Scientist: The target is a cation transporter from Anaerovibrio, possibly just one domain of it. The site is largely helical and mixes lysines and an aspartate with aliphatic side chains. How does a nanobody cover the greasy parts while accommodating the charges?

The target sequence is: MKKNIKLDGLDCAVCAGKMEDGISKLEGVKSCKISYMSQRMIIDVEDGSYDTVMKSAKKIIHDLEPDVIING

The starting nanobody is: QVQLQESGGGLVQAGGSLRLSCAASGRTSRLFYTGWFRKAPGKEREFVAAINFITDRIYYADSVKGRFAFSRDNAKNTVYLQMNSLKPEDTAVYYCVAAVGYSPRPELGEAYVYWGQGTQVTVSS

In silico complex, binder last:
């Protein structure tokens, strides 16, 4: 299951890279790309894993940039 | 699977120093945290220190802040715990720990699925 999620307020390209790396490591994630320039996350997750994956992904994003708004 | 091998424990006088090492092997690319817990006789396991590999934030128990320093060598998949100004109360078996889940509370033992065999640290008065 592939989703394109807007990440409003990304203001640190290094942080976006760390988000991508951390989210790619989560169990149930097939792939994750975060584009600082487009302010978007493209995430592909195993079926049935989306809610669990997104709970952890949101924690990772907010640990790196607390003010990011995740529209997905 | 991840294997953790501790080294560097021993006997030291109060006020002295020791450096613990923990070498990680296996599928280490999925680790979110590596850290140290300790177990003294008659006490529950106690959090000592950990690093979040995503944020590079290091966490310390209040009882060791300012005395212990956590560091890592990514090329060797090894973390270190420099223990200075040691007290008899620091006597314990020290366990290297690692987590594959992203936990908001790295000080909780249930976050860690991999545990080393432990290394004894004894601080004499």
């Amino acid at each position: 299951m592939k989703k394109n999620i807007k990440l409003d307020g990304l203001d640190c390209a290094v942080c976006a890279g760390k988000m991508e790396d951390g989210i790619s490591k989560l169990e149930g994630v097939k792939s994750c790309k975060i584009s600082y320039m487009s302010q978007r996350m493209i995430i592909d997750v195993e079926d049935g894993s989306y809610d669990t994956v997104m709970k952890s992904a949101k924690k990772i994003i907010h640990d790196l940039e607390p003010d990011v708004i995740i529209n997905g | 699977q991840v294997q953790l091998q501790e080294s560097g424990g021993g006997l030291v006088q109060a006020g002295g120093s020791l450096r613990l090492s923990c070498a990680a092997s296996g599928r280490t690319s999925r680790l979110f945290y590596t850290g140290w817990f300790r177990k003294a006789p008659g006490k529950e396991r106690e959090f000592v220190a950990a690093i979040n590999f995503i944020t590079d934030r290091i966490y310390y128990a209040d009882s060791v802040k300012g005395r212990f320093a956590f560091s890592r060598d990514n090329a060797k998949n090894t973390v270190y715990l420099q223990m200075n100004s040691l007290k008899p109360e620091d006597t314990a078996v020290y366990y290297c720990v690692a987590a594959v889940g992203y936990s908001p509370r790295p000080e909780l033992g249930e976050a860690y699925v991999y545990w080393g065999q432990g290394t004894q640290v004894t601080v004499s008065s």

Colleague: The structures and outcomes here all come from computation, not from experiment. Numbering is sequential along each chain, with no antibody scheme. Every substitution is in the nanobody, and each trial is compared with the template, the best design so far.

Scientist: Take F32Q with Y102R. In CDR1, F32 rests on target G22, K25 and L26. In CDR3, Y102 lies against target K59, I60 and D63 and hydrogen-bonds to D63.

Colleague: Predicted binding is greatly reduced, and the model finds no reliable placement for the nanobody. Losing both aromatic rings probably removes much of the nonpolar contact, though their effects can't be separated here.

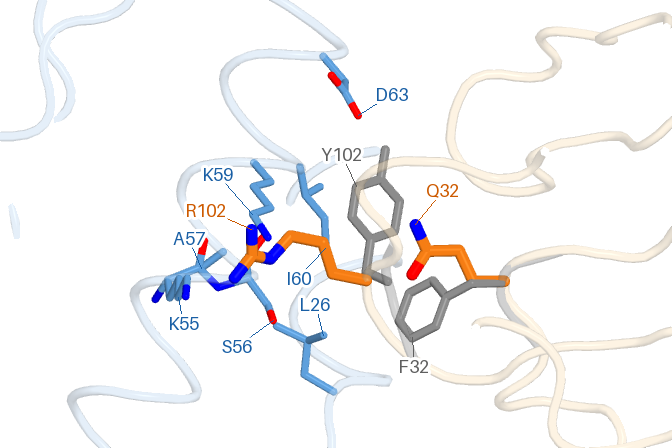
Y102R and F32Q are laid onto the template's pose near target L26, K59, I60 and D63, with old side chains gray, new ones orange and target residues blue. Here and below, any dashes link polar atoms that lie close in one sampled model; a bond that most other predictions lack is treated as absent in the text.

Scientist: What about D56E and Y102F? D56, in CDR2, forms a salt bridge with target K18, and Y102 has its hydrogen bond to target D63.

Colleague: That variant is far less likely to bind, by the model, and its pose is uncertain. The charge and the ring survive, so the longer acid or the missing hydroxyl may be responsible.

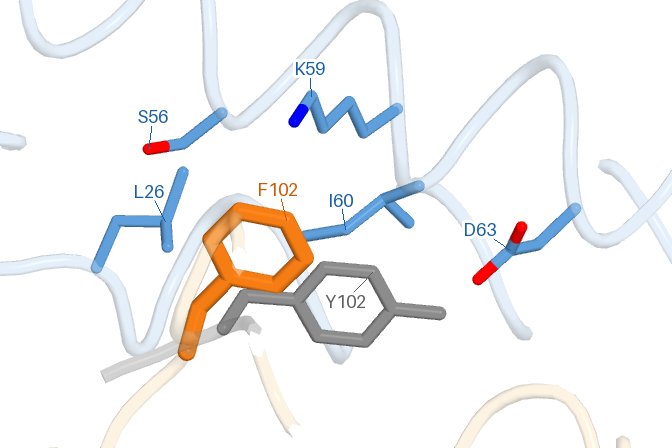
Y102F is shown with target L26, S56, K59, I60 and D63.

Scientist: And R30S with T55V? R30, in CDR1, pairs with target E27, while T55, in CDR2, sits against target D63 and L64.

Colleague: Predicted affinity decreases sharply, with no dependable pose. Serine cannot make the salt bridge, and valine puts a methyl in place of a hydroxyl near the target's aspartate. Either could matter.

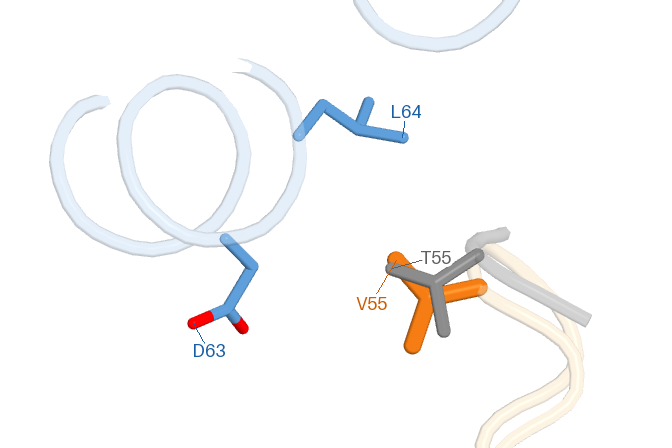
T55V is shown beside target D63 and L64.

Scientist: Consider S29N, F32Q, N52D and Y102F. S29 grazes target K25 and N52 grazes target D63, while F32 and Y102 hold their rings against the helices.

Colleague: The combination is predicted to impair binding severely, and no clear pose emerges. Besides altering both aromatics, it puts an acid near target D63, which might repel it. No single cause stands out.

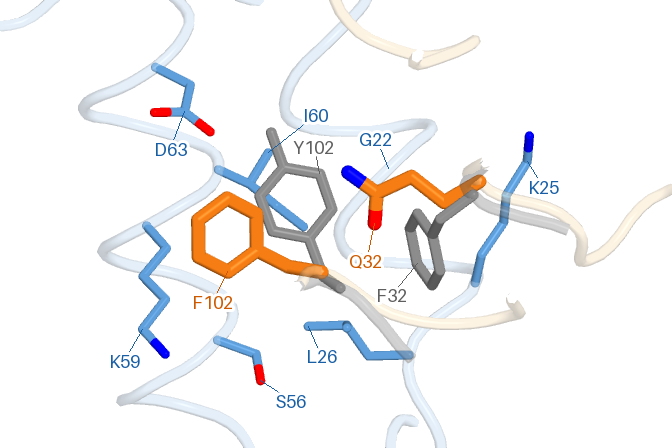
Y102F and F32Q are overlaid on the template's pose among target G22, K25, L26, K59, I60 and D63.

Scientist: What does Y102F do alone? It removes only the hydroxyl from the residue that hydrogen-bonds to target D63.

Colleague: Predicted binding is greatly reduced, and the nanobody has no settled position. This isolates the hydroxyl, and I infer that its bond to D63 helps fix the ring in place. Y102F could also account for both earlier losses that include it, so those say little about its companions.

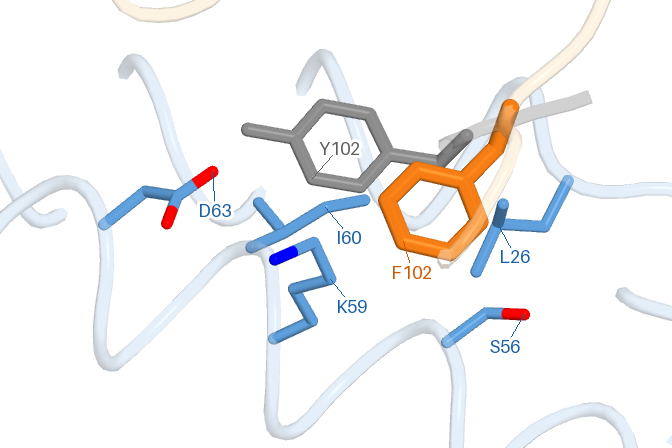
Y102F is shown alongside target K59, I60 and D63.

Scientist: Next come R30T, I54T, D56S and Y102E. R30 and D56 bridge to target E27 and K18, I54 in CDR2 covers target G22, and Y102 meets target K59, I60 and D63.

Colleague: By the model, this design is much less likely to bind, and it lacks a trustworthy pose. The salt-bridging charges are gone, and a glutamate would sit near target D63, but the causes are entangled.

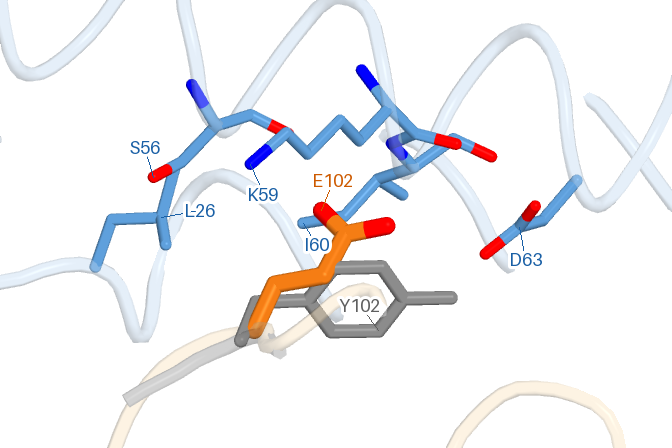
Y102E is placed on the template's pose near target K59, I60 and D63.

Scientist: How about R105D? That CDR3 arginine has no lasting contact with the target.

Colleague: Predicted affinity increases, and R105D enters the template. The aspartate makes no lasting contact either, so contacts don't explain the gain. Reversing the charge may suit the lysine-rich site at a distance, or alter the loop's shape.

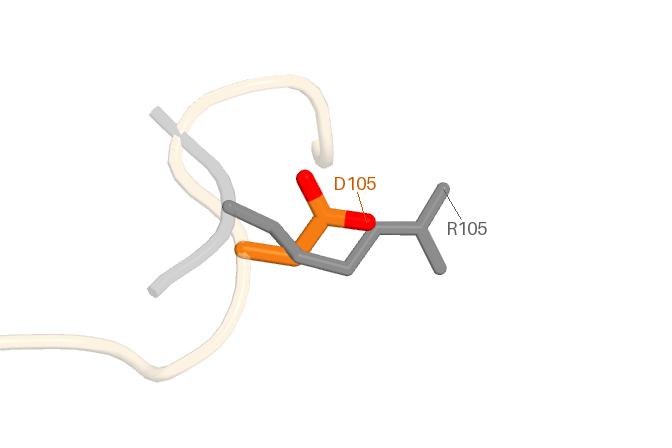
R105D is shown with no target residue close enough to be drawn.

Scientist: On that template, what does Y102M do, replacing the ring that lies on target K59 and I60 and bonds to D63?

Colleague: It is predicted to impair binding heavily, leaving the pose unresolved. Methionine is hydrophobic but has no hydroxyl to offer D63. As with phenylalanine, nonpolar bulk seems insufficient.

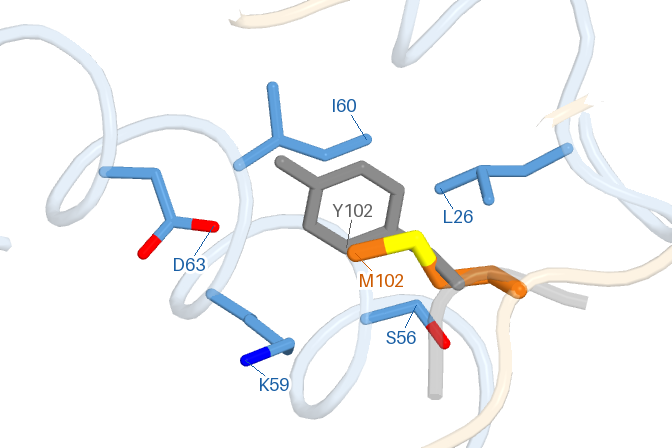
Y102M is shown next to target K59, I60 and D63.

Scientist: Take A99G, S103D, P104T and V113N, all in CDR3. In this template, S103 and P104 only brush target K59, and A99 and V113 make no persistent contact.

Colleague: Predicted binding is improved, and all four are carried forward. D103 lightly touches target K55, S56 and K59, while G99, T104 and N113 stay clear. Elsewhere, the nanobody's L31 backbone gains a hydrogen bond to target K25, F32 reaches target I60, and I54 leaves target G22. An acid near lysines and a reseated loop are plausible reasons, but no one substitution can be credited.

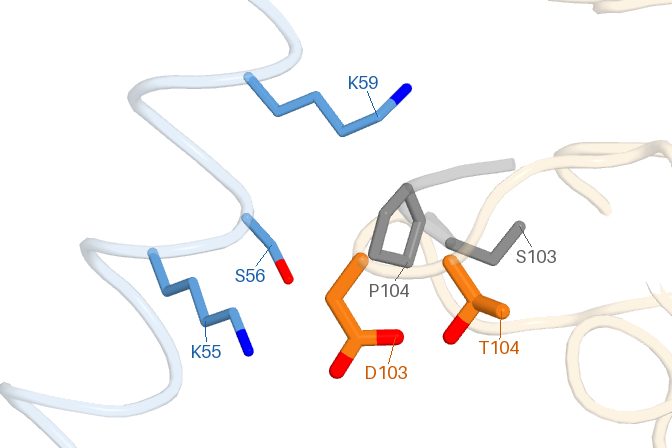
S103D and P104T are shown with target K55, S56 and K59.

Scientist: What about R30K and T34M in CDR1? R30 now hydrogen-bonds to the backbone of target K25 as well as bridging to E27. T34 has no regular target contact.

Colleague: The pair is more likely to bind, by the model, and both join the template. Yet K30 only skims target K25, and M34 makes no regular contact. The salt bridge is apparently dispensable here. Methionine might support the loops from within, but the contacts leave the gain unexplained.

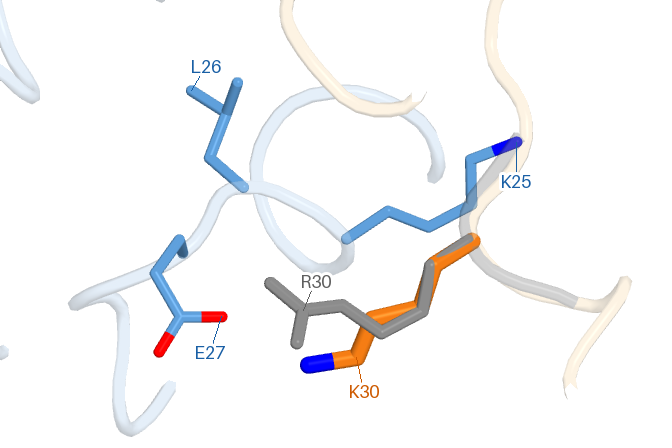
R30K is shown near target K25, L26 and E27.

Scientist: Then K30S with A111G? K30 has just that light touch on target K25, and A111, in CDR3, has no stable contact.

Colleague: Predicted affinity decreases, so the template stays. S30 still skims target K25 and G111 stays clear, so contacts offer no explanation. Glycine may loosen CDR3, or the lysine's charge may help at a distance.

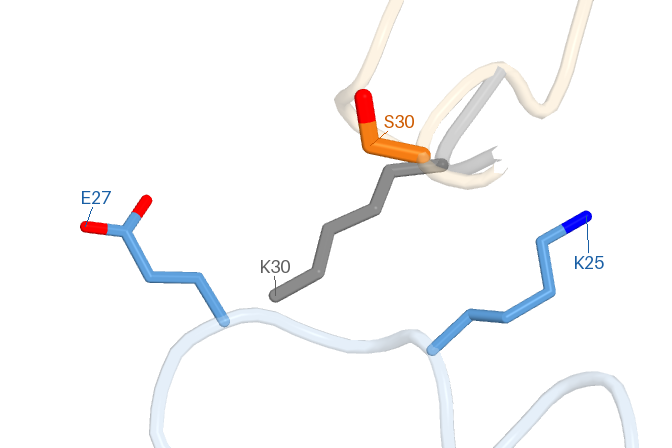
K30S is shown with target K25 and E27.

Scientist: Consider F32Y and T55L. F32 nestles against target G22, K25, L26 and I60, and T55 against target D63 and L64.

Colleague: Predicted binding is reduced. Y32 keeps G22, K25 and L26 and hydrogen-bonds to the backbone of G22 and L26, but loses I60. L55 keeps the threonine's neighbours. The new bonds may not repay the lost nonpolar contact, or leucine may fit poorly beside target D63.

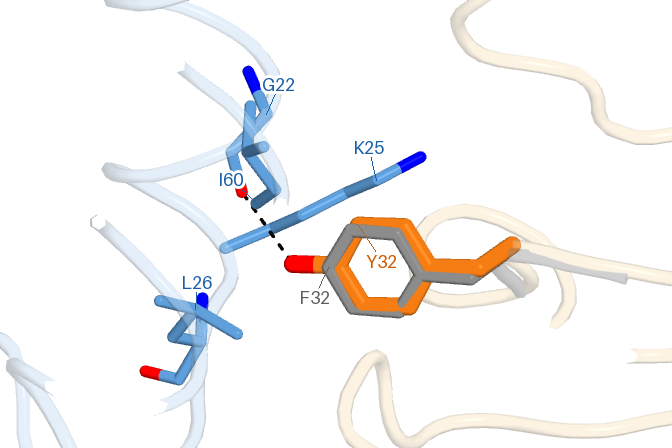
F32Y is shown among target G22, K25, L26 and I60.

Scientist: What about Y102N, an amide in place of the tyrosine that spans target K59, I60 and D63?

Colleague: That design is far less likely to bind, by the model, which cannot place it with confidence. Asparagine can donate a hydrogen bond, but is probably too short to reach D63 or cover I60. The position seems to need ring and hydroxyl together.

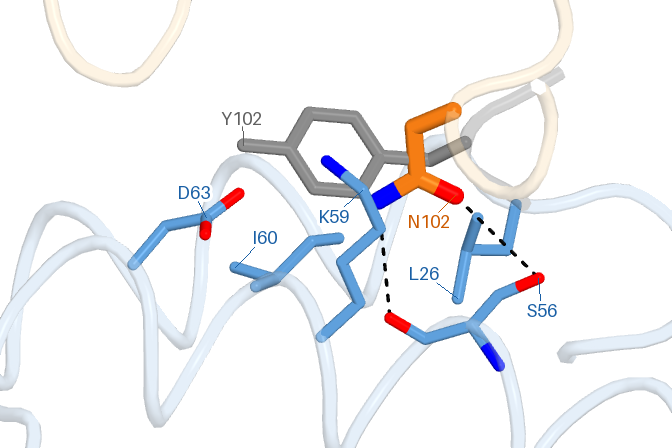
Y102N is shown beside target K59, I60 and D63.

Scientist: And L31K with F32D? The L31 backbone bonds to target K25, and F32 sits on the patch formed by target G22, K25, L26 and I60.

Colleague: Predicted affinity decreases steeply, with no convincing pose. Lysine retains the backbone groups, though it brings positive charge near target K25. Burying an aspartate against L26 and I60 looks costlier, but neither substitution is tested alone.

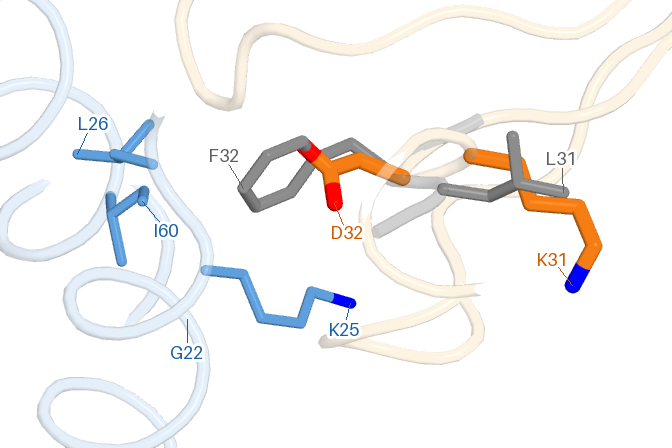
F32D and L31K are laid onto the template's pose by target G22, K25, L26 and I60.

Scientist: How do S29R and Y102R fare? S29 brushes target K25, and Y102 still lies on target K59 and I60, bonded to D63.

Colleague: They are predicted to impair binding greatly, and the pose is undetermined. Arginine could in principle pair with D63, but it may not reproduce the ring's fit. Both new charges would also lie near target lysines.

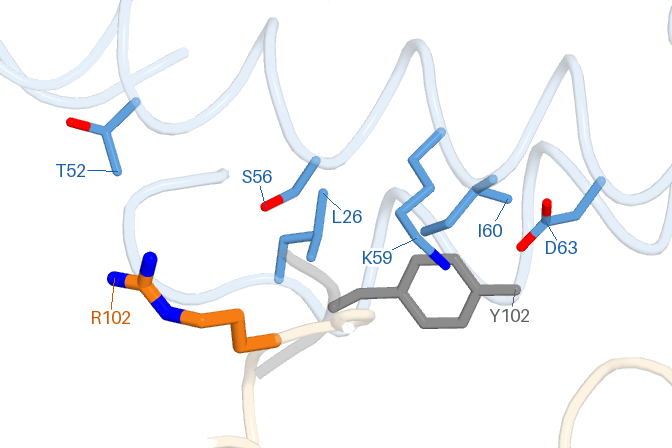
Y102R is overlaid on the template's pose near target S56, K59, I60 and D63.

Scientist: What does D103E do? The aspartate now makes glancing contact with target S56 and K59.

Colleague: Predicted binding is essentially unchanged, and the template keeps D103. Glutamate brushes the same residues plus target T52. This edge of the interface seems to accept either length of acid.

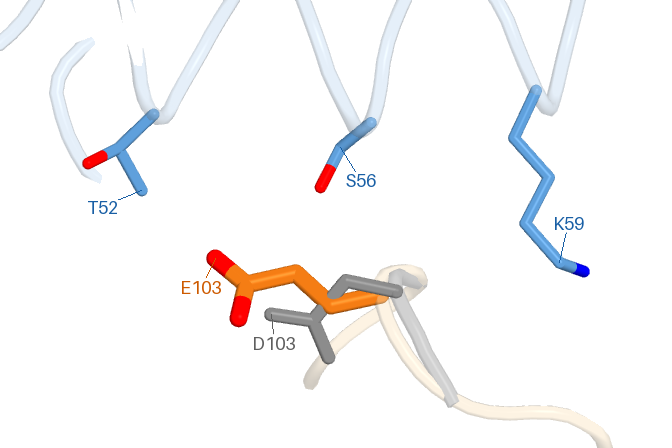
D103E is shown with target T52, S56 and K59.

Scientist: Take S29T, Y33V, I54V and D56K. S29, Y33 and D56 lightly touch target K25, K59 and K18 respectively, and I54 now leans on target L64.

Colleague: Predicted binding is strongly reduced. T29 and V54 keep their contacts, while V33 and K56 lose theirs. K56 may be repelled by target K18, and the Y33 ring may have supported neighbouring loops, but neither effect is isolated.

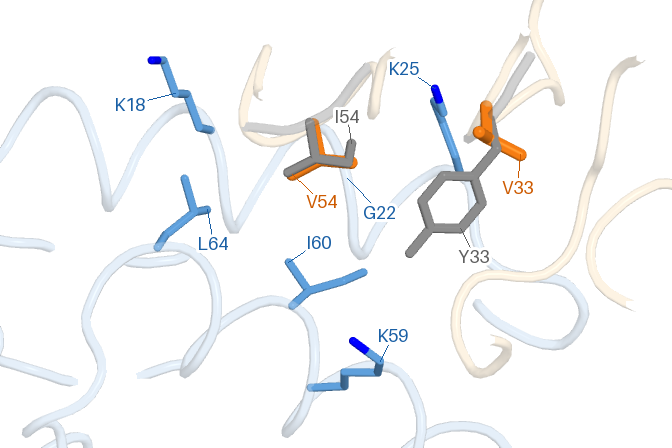
I54V and Y33V are shown with target K18, G22, K25, K59, I60 and L64.

Scientist: Which design is best overall?

Colleague: The template carrying R30K, T34M, A99G, S103D, P104T, R105D and V113N. It is far more likely to bind than the start, by the model, and its predicted interface is confident.

Its sequence is: QVQLQESGGGLVQAGGSLRLSCAASGRTSKLFYMGWFRKAPGKEREFVAAINFITDRIYYADSVKGRFAFSRDNAKNTVYLQMNSLKPEDTAVYYCVAGVGYDTDPELGEAYNYWGQGTQVTVSS

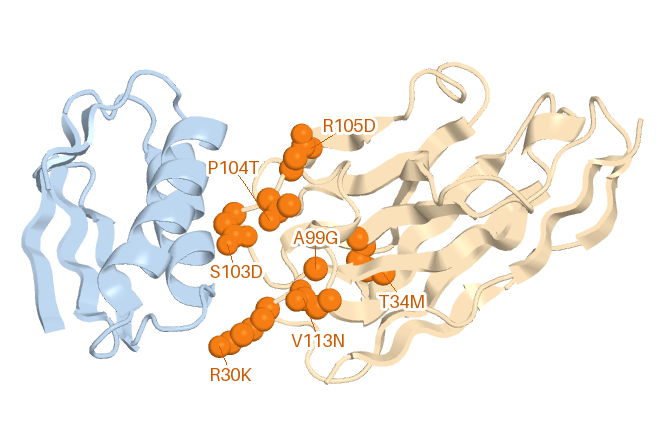
The whole final complex is shown with the target pale blue, the binder pale orange and side chains that differ from the start as orange spheres.

Scientist: So what does this target want from a binder?

Colleague: The predictions favor tyrosine at nanobody position 102, with its ring on target K59 and I60 and its hydroxyl bonded to D63. They also favor phenylalanine at 32, on target G22, K25, L26 and I60, though it is only ever replaced alongside other substitutions. The L31 backbone bonds to target K25, aliphatic I54 meets target L64, and the small, polar T55 meets target D63 and L64.

Around that core, the predictions favor aspartate over arginine at 105, accept either acid at 103, and don't require a salt bridge to target E27. They argue most firmly against replacing Y102, even with phenylalanine, and more tentatively against polar or charged residues at 32 and a lysine at 56 facing target K18.